The starting design was a 68-residue helical minibinder with no well-defined position on its target, a heme-binding protein. All structures and outcomes here were computed, so statements about binding describe predicted interface quality and were never checked by experiment.

Target sequence: MRDTKVLTLADVKKIAAAAEQEALKNNWAVSIAICDAGGHALWMQRMDGAPLMSAQVAPAKAHTCVLGGGKPSKVFEDMVNNGRFAALSMPITPLEGGEPIVVDGQVIGAVGVSGVKAPEDAQIARAGIAAL

Starting binder: SAEAERQVRAIRRLLRNDPDAARFFENHIGGMPPEVQVMMGLRLLQARGIIDADDPAEVARFVERLAQ

Predicted starting complex, target first:
Amino acid sequence: MRDTKVLTLADVKKIAAAAEQEALKNNWAVSIAICDAGGHALWMQRMDGAPLMSAQVAPAKAHTCVLGGGKPSKVFEDMVNNGRFAALSMPITPLEGGEPIVVDGQVIGAVGVSGVKAPEDAQIARAGIAAL
Amino acid sequence: SAEAERQVRAIRRLLRNDPDAARFFENHIGGMPPEVQVMMGLRLLQARGIIDADDPAEVARFVERLAQ
Repeated sequence: MRDTKVLTLADVKKIAAAAEQEALKNNWAVSIAICDAGGHALWMQRMDGAPLMSAQVAPAKAHTCVLGGGKPSKVFEDMVNNGRFAALSMPITPLEGGEPIVVDGQVIGAVGVSGVKAPEDAQIARAGIAAL
Repeated sequence: SAEAERQVRAIRRLLRNDPDAARFFENHIGGMPPEVQVMMGLRLLQARGIIDADDPAEVARFVERLAQ
């Protein structure tokens, strides 16, 4: 058996607040989702002005990170864009904007962001994670 | 390809009446290679109910329109 860290609600609130502040700093309206290592929801928020679809896409990007072995969701987007179309049959959302939360080399959760351009979504997610 | 680019334009026309899906397309799909844009765009149209994936006749009509 291996010891691992588990996100607390206090940790989740720090991540969400920092992600929200990064979005606000840039005048971006997004949905922010955080999941645990099993892909189960810990946090969901949709900022005023974020597209309705962002509420479903943000958690899907976070889920993709943990299902994909702790990789940013962009890895799967790159597979599709480089001609590995079979990646579209996987139970993942191959869109940039999901970032894994890694502590001591272990994936303990992920942040997914959607509502602006994909690189901007990822920027927000990383800003949230940096607050841990 | 020129055919993929025509198909992308047709997909954008179909999205005009669904502003949320159109915004999603431009944020996530519109920068991809044209052939990928077609594949992802068709999946978006299906997910939004703009085309019926379970109706072979609807898919065939859509493909016919894209070929024009």

Each trial mutated the parent sequence, meaning the best design up to that point, and was compared with it.

## Trial 1: M32Y+P33A

M32Y+P33A ranked worse than the starting design. In a binder loop, a flexible methionine became a bulky aromatic residue and a rigid proline became alanine. Neither design could be placed reliably on the target, so contacts offered no explanation.

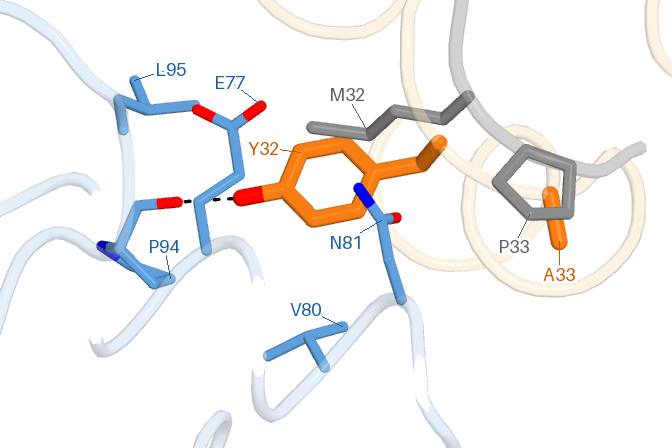
M32Y+P33A near target E77, V80, N81, P94 and L95, with old side chains gray, new ones orange and target residues blue. Throughout, dashed lines are the polar contacts of just the one model drawn; some don't hold up in repeat predictions, and the text doesn't count them.

## Trial 2: M39L+R48M

With M39L+R48M, predicted affinity fell. Both mutations lay in the binder's third helix, one introducing a branched side chain and the other removing a positive charge. The binding mode remained unresolved, and the starting design remained the parent sequence.

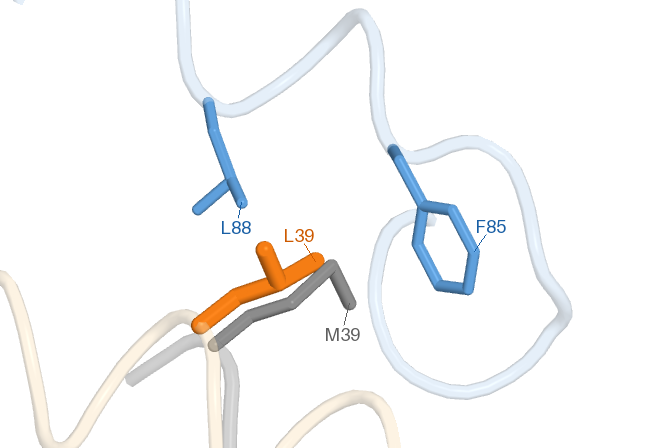
M39L beside target F85 and L88.

## Trial 3: R9E+H28E+D54F

R9E+H28E+D54F ranked far better and became the parent sequence. The binder now took a definite position. E28, in its second helix, formed a salt bridge with target K61, hydrogen-bonded to S114 and lay against L95, although the target's negative D121 was close by. Binder E9, in the first helix, and F54, in a loop, made no lasting contact. A carboxylate paired with lysine and serine was a plausible anchor, but the trial did not separate the three mutations.

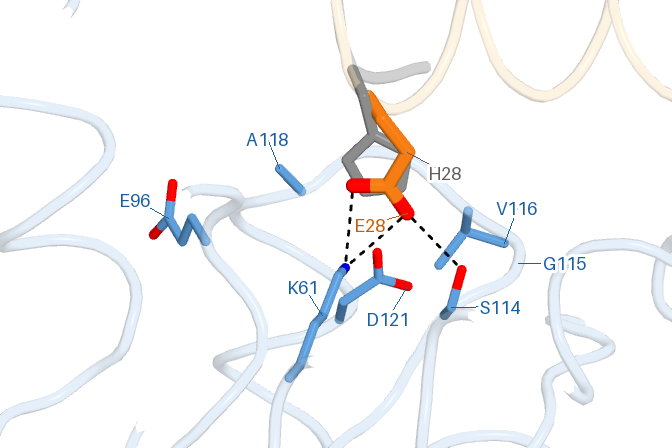
H28E among target K61, E96, S114 and D121.

## Trial 4: M39L+R48M

On the new parent sequence, M39L+R48M was predicted to weaken binding. Leucine at binder position 39 met target F85 as methionine had. Binder R48 had rested against target M53, whereas M48 found no stable partner, and binder D20 also lost its packing with M53. Poorer coverage of that target methionine may have been the cost.

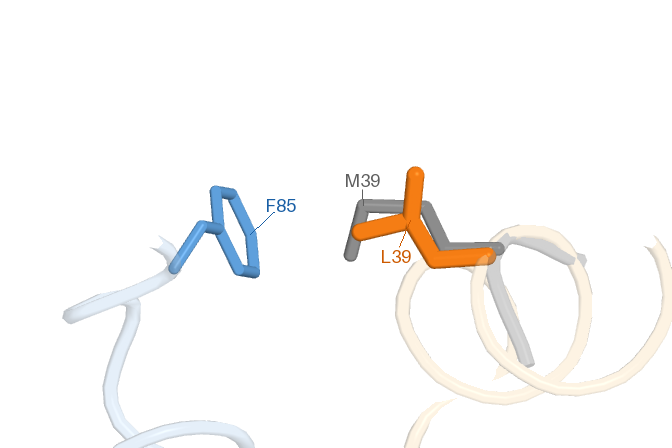
M39L next to target F85.

## Trial 5: M39L+V63L

M39L+V63L left predicted affinity about the same, and the parent sequence was retained. Binder L39 reached target L88 as well as F85, while position 63, in the fourth helix, had no persistent contact as either valine or leucine. The added hydrophobic contact brought the pair no evident advantage.

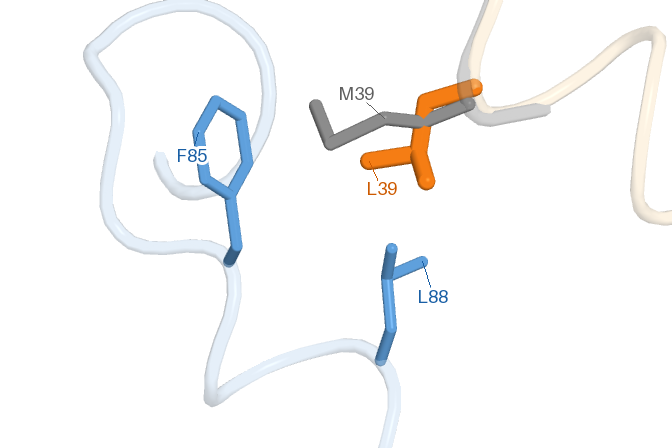
M39L with target F85 and L88.

## Trial 6: E28H+F54D

Predicted affinity fell steeply with E28H+F54D. These reversions left only E9 from the third trial, and the binder no longer had a defined placement. Histidine lacked the negative charge that had paired with target K61, a likely reason, although a contribution from binder position 54 could not be excluded.

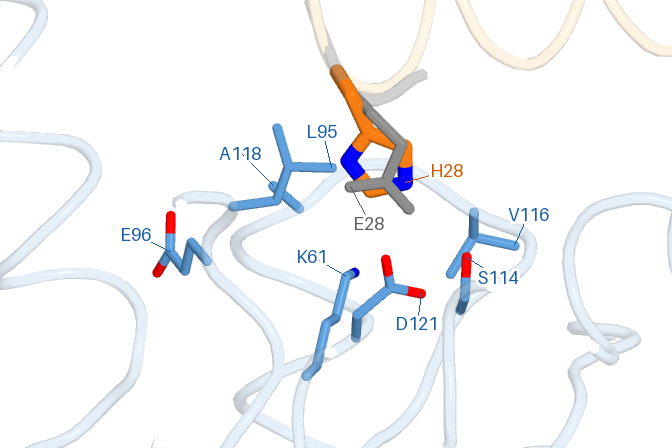
E28H among target K61, L95, S114 and D121.

## Trial 7: A21L+R23L+R48D

A21L+R23L+R48D ranked worse than the parent sequence. In the binder's second helix, position 21 only grazed target M53 before and after. L23 kept the contact with target P51 but could not replace arginine's hydrogen bond to the G49 backbone. The short D48 no longer engaged target M53, and binder D20 lost its packing there too. Any of these losses could have mattered.

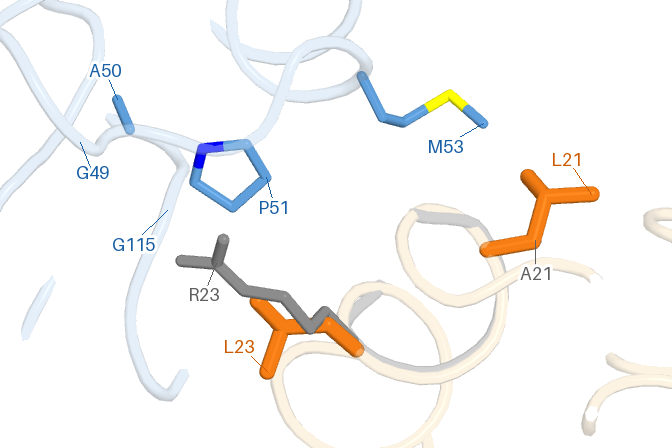
R23L and A21L near target G49, P51 and M53.

## Trial 8: M32D+M39L

M32D+M39L was predicted to diminish binding. The binder's loop residue M32 had lain against target E77 and N81. Aspartate kept touching N81 and hydrogen-bonded to it, but brought a negative charge close to E77. Binder L39 added contact with target L88, and binder V36 with N81. Charge repulsion plausibly outweighed these gains.

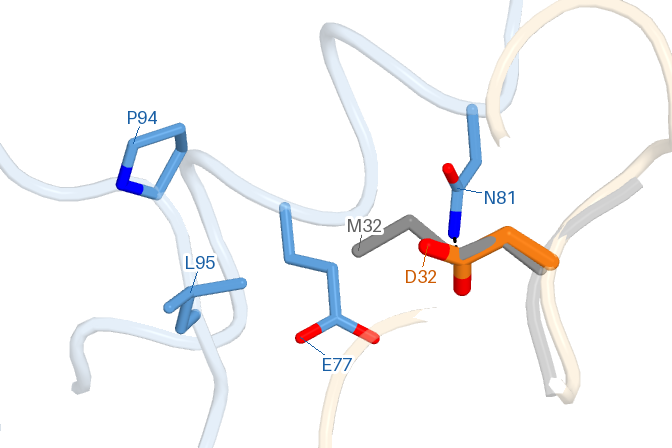
M32D near target E77, N81, P94 and L95.

## Trial 9: F24M+L44Y

Under F24M+L44Y, predicted affinity fell. The ring of binder F24, in the second helix, had occupied a hydrophobic patch formed by target M53, V57 and L95. Methionine gave up L95 while reaching P51 and S54. Binder Y44 touched M53 as leucine had. Nearby, binder D20 lost its packing with target L52 and its hydrogen bonds to the L52 and M53 backbone, suggesting that the pair disturbed the seating of the second helix.

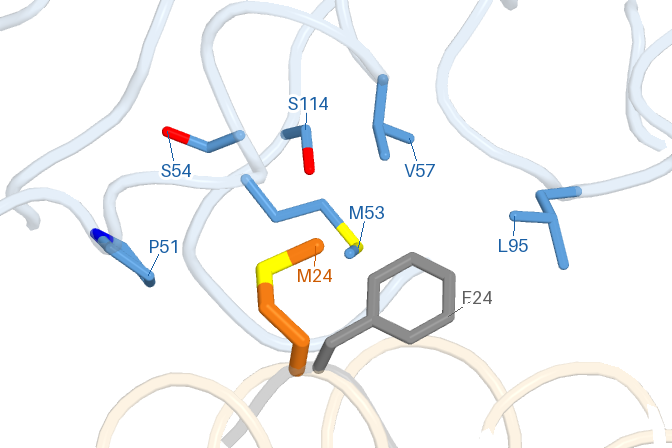
F24M among target P51, M53, S54, V57 and L95.

## Trial 10: F24M+V36L

F24M+V36L ranked far worse, and no reliable binding mode remained. In the parent sequence, V36 of the third helix sat against target V80. Since F24M had been compatible with a defined complex in the previous trial, the larger leucine may have crowded this site, though its effect alone was not tested.

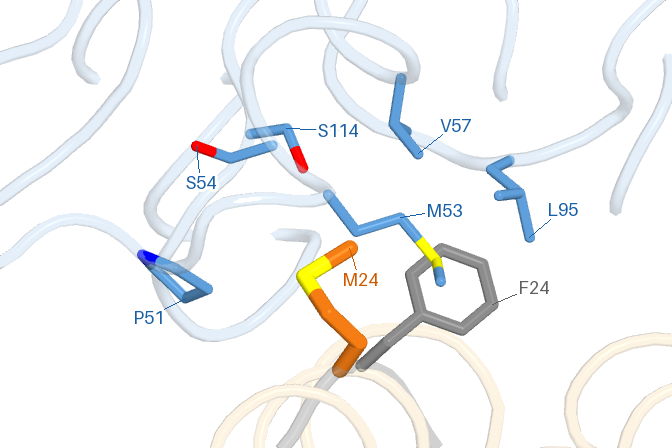
F24M with target M53, V57 and L95.

## Trial 11: F24W+N27Y

F24W+N27Y was predicted to weaken binding. Tryptophan retained phenylalanine's partners, reached target P51 and hydrogen-bonded to S114. Binder Y27 stayed against target V116 but lost asparagine's hydrogen bond to the G115 backbone and the main-chain bond with A118.

The surroundings changed too. Binder E28 gained a bond to the G115 backbone but left target L95, which binder M40 now touched, and binder D20 lost hold of target M53. The larger aromatic residues apparently rearranged the interface at a net cost.

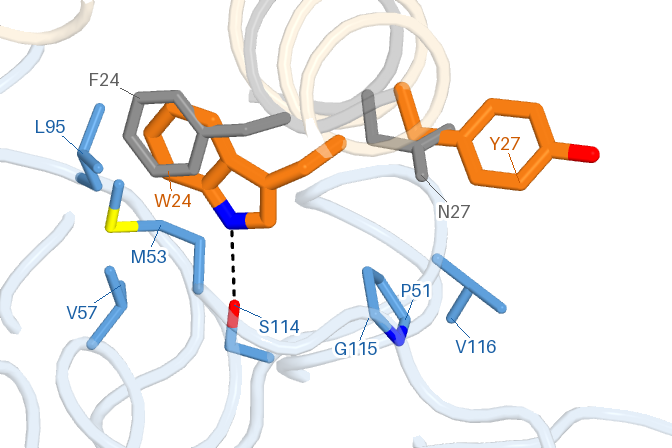
F24W+N27Y near target M53, V57, S114, G115 and V116.

## Trial 12: D20S+E28I

D20S+E28I was predicted to diminish binding greatly, and the binder's position became uncertain. Binder D20 had nestled against target P51, L52 and M53, hydrogen-bonding to the backbone there, and serine may have been too short to do the same. Isoleucine could reproduce neither E28's salt bridge with target K61 nor its bond to S114. The second helix thus probably lost polar attachments at both ends.

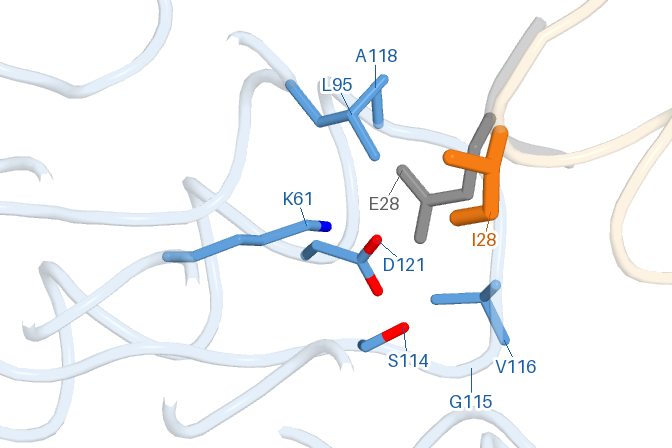
E28I among target K61, L95, S114 and D121.

## Trial 13: E28H+M39L

With E28H+M39L, the design ranked far worse and had no settled place on the target. M39L had preserved a defined complex in trials 4, 5 and 8, and binder F54 was still present this time. The comparison therefore pointed to the loss of glutamate opposite target K61 and S114 as the main cause.

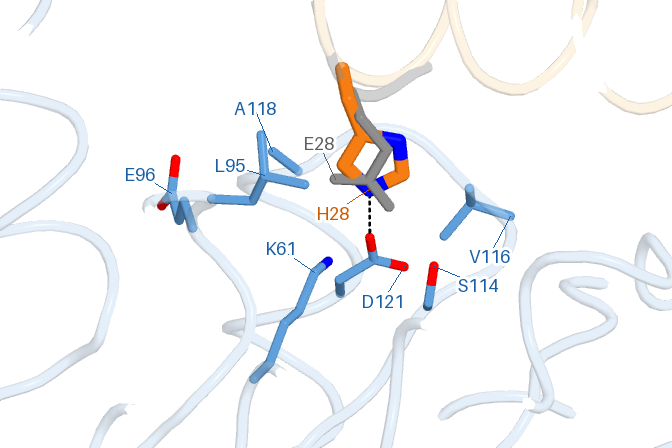
E28H near target K61, E96, S114 and D121.

## Trial 14: D20I+F24M+E26Q

Predicted affinity fell sharply with D20I+F24M+E26Q, and the complex lost its defined arrangement. These second-helix mutations removed the carboxylate that bonded to the target's L52 and M53 backbone, along with the ring on the neighbouring hydrophobic patch. Binder E26 had only brushed target K117, so the first two changes seemed the likelier causes, although none was isolated.

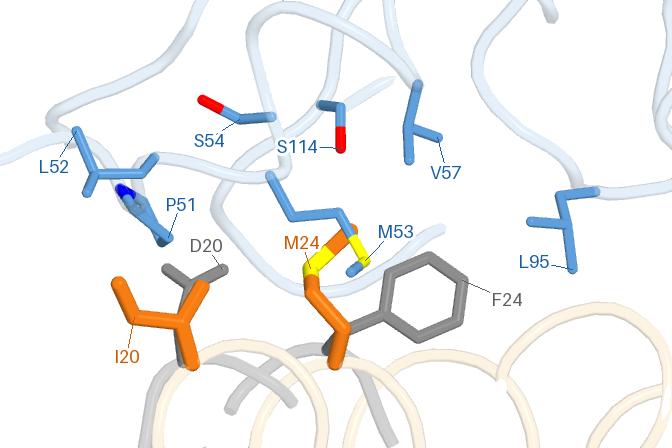
D20I and F24M near target P51, L52, M53 and V57.

## Trial 15: R16E+G31D

R16E+G31D was predicted to strengthen binding, and both mutations were carried forward. The binder's loop glycine had made no regular contact, whereas D31 formed a salt bridge with target K117. Position 16, in the first helix, stayed off the interface in both forms. The new charge pair was the simplest explanation, but an indirect effect of R16E remained possible.

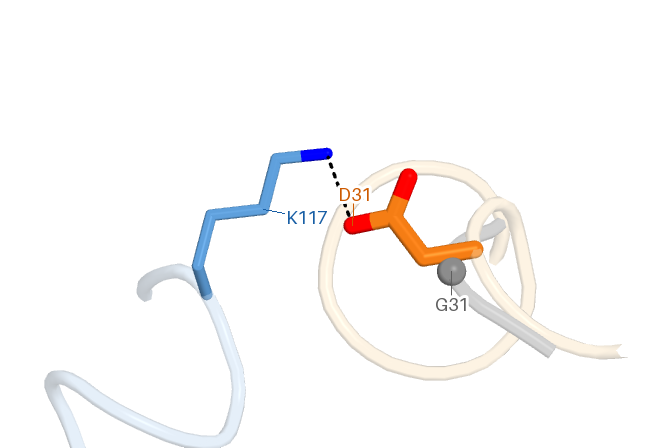
G31D beside target K117.

## Trial 16: N27D+M39I+R48Y

N27D+M39I+R48Y ranked worse than the updated parent sequence. Binder D27 kept its contacts with target V116 and A118 but lost the hydrogen bond to the G115 backbone, perhaps because aspartate lacks asparagine's amide donor. Binder I39 held target F85 but not L88, and the salt bridge between binder D31 and target K117 disappeared. Binder Y48 spread from target M53 onto Q56 and V57 and bonded to the V57 backbone, which evidently did not compensate.

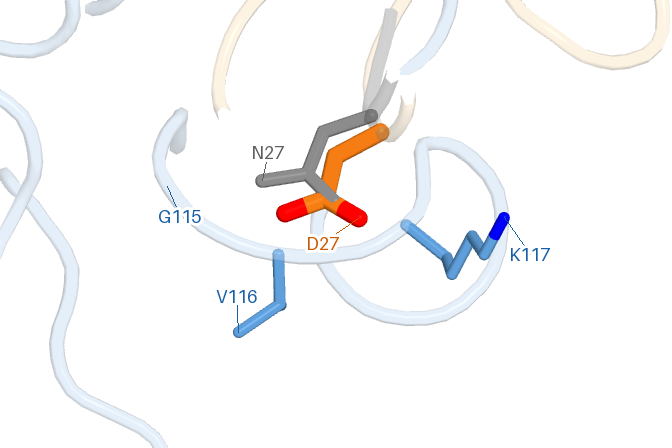
N27D near target G115, V116 and K117.

## Trial 17: A60E+V63L

With A60E+V63L, predicted affinity rose, and both mutations were kept. In the binder's fourth helix, E60 reached target F85, which alanine had not engaged, and binder E35 also settled against that ring. Glutamate's methylene groups can pack against an aromatic surface despite its charged tip. L63 made no sustained contact, so better enclosure of F85 was a reasonable explanation, though the mutations were not tested singly.

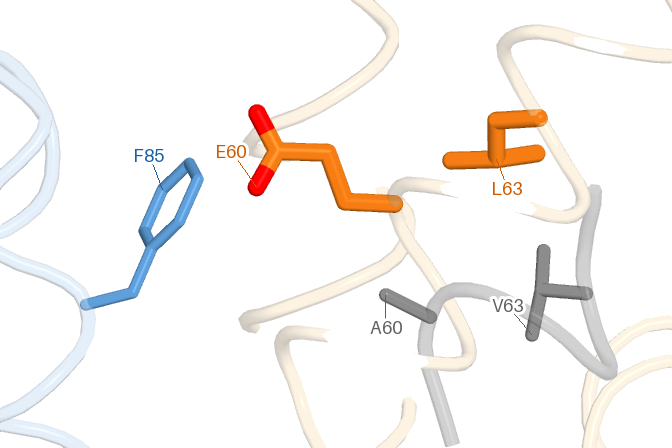
A60E+V63L and target F85, with the old binder superimposed on the new pose.

## The final design and the target's preferences

The best design came from trial 17. It carried R9E+R16E+H28E+G31D+D54F+A60E+V63L, ranked far better than the start and had a well-defined predicted interface.

Final binder: SAEAERQVEAIRRLLENDPDAARFFENEIGDMPPEVQVMMGLRLLQARGIIDAFDPAEVERFLERLAQ

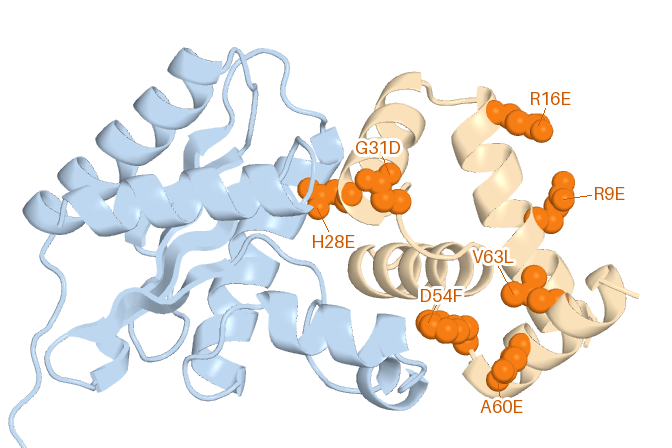
The whole final complex, with the target pale blue, the binder pale orange and side chains that differ from the start as orange spheres.

The predictions favored a second helix that combined polar attachments with a hydrophobic centre. The best-supported preference was glutamate at binder position 28, facing target K61 and S114. Around it, the favored designs had D20, R23 and N27 hydrogen-bonding to the target backbone, phenylalanine at 24 against target M53 and V57, and aspartate at 31 opposite target K117.

The rest of the interface relied largely on packing by long or nonpolar side chains. Binder M32 and M40 lay against target E77, with M40 and L44 covering L95. Binder E35, M39, F54 and E60 gathered around target F85 and L88, where leucine at 39 appeared tolerable but offered no clear gain. Arginines supplied both packing and hydrogen bonds, binder R43 at target L88 and I92, and binder R48 at M53 and Q56.

The predictions disfavored replacing binder E28, placing an acid at 32 beside target E77, and giving up hydrogen bonds to the target backbone. Designs that replaced F24 or R48, or enlarged V36, also ranked worse. Because the mutations always came in groups, these preferences remained inferences, but new contacts repeatedly failed to improve predicted binding when established ones were lost in exchange.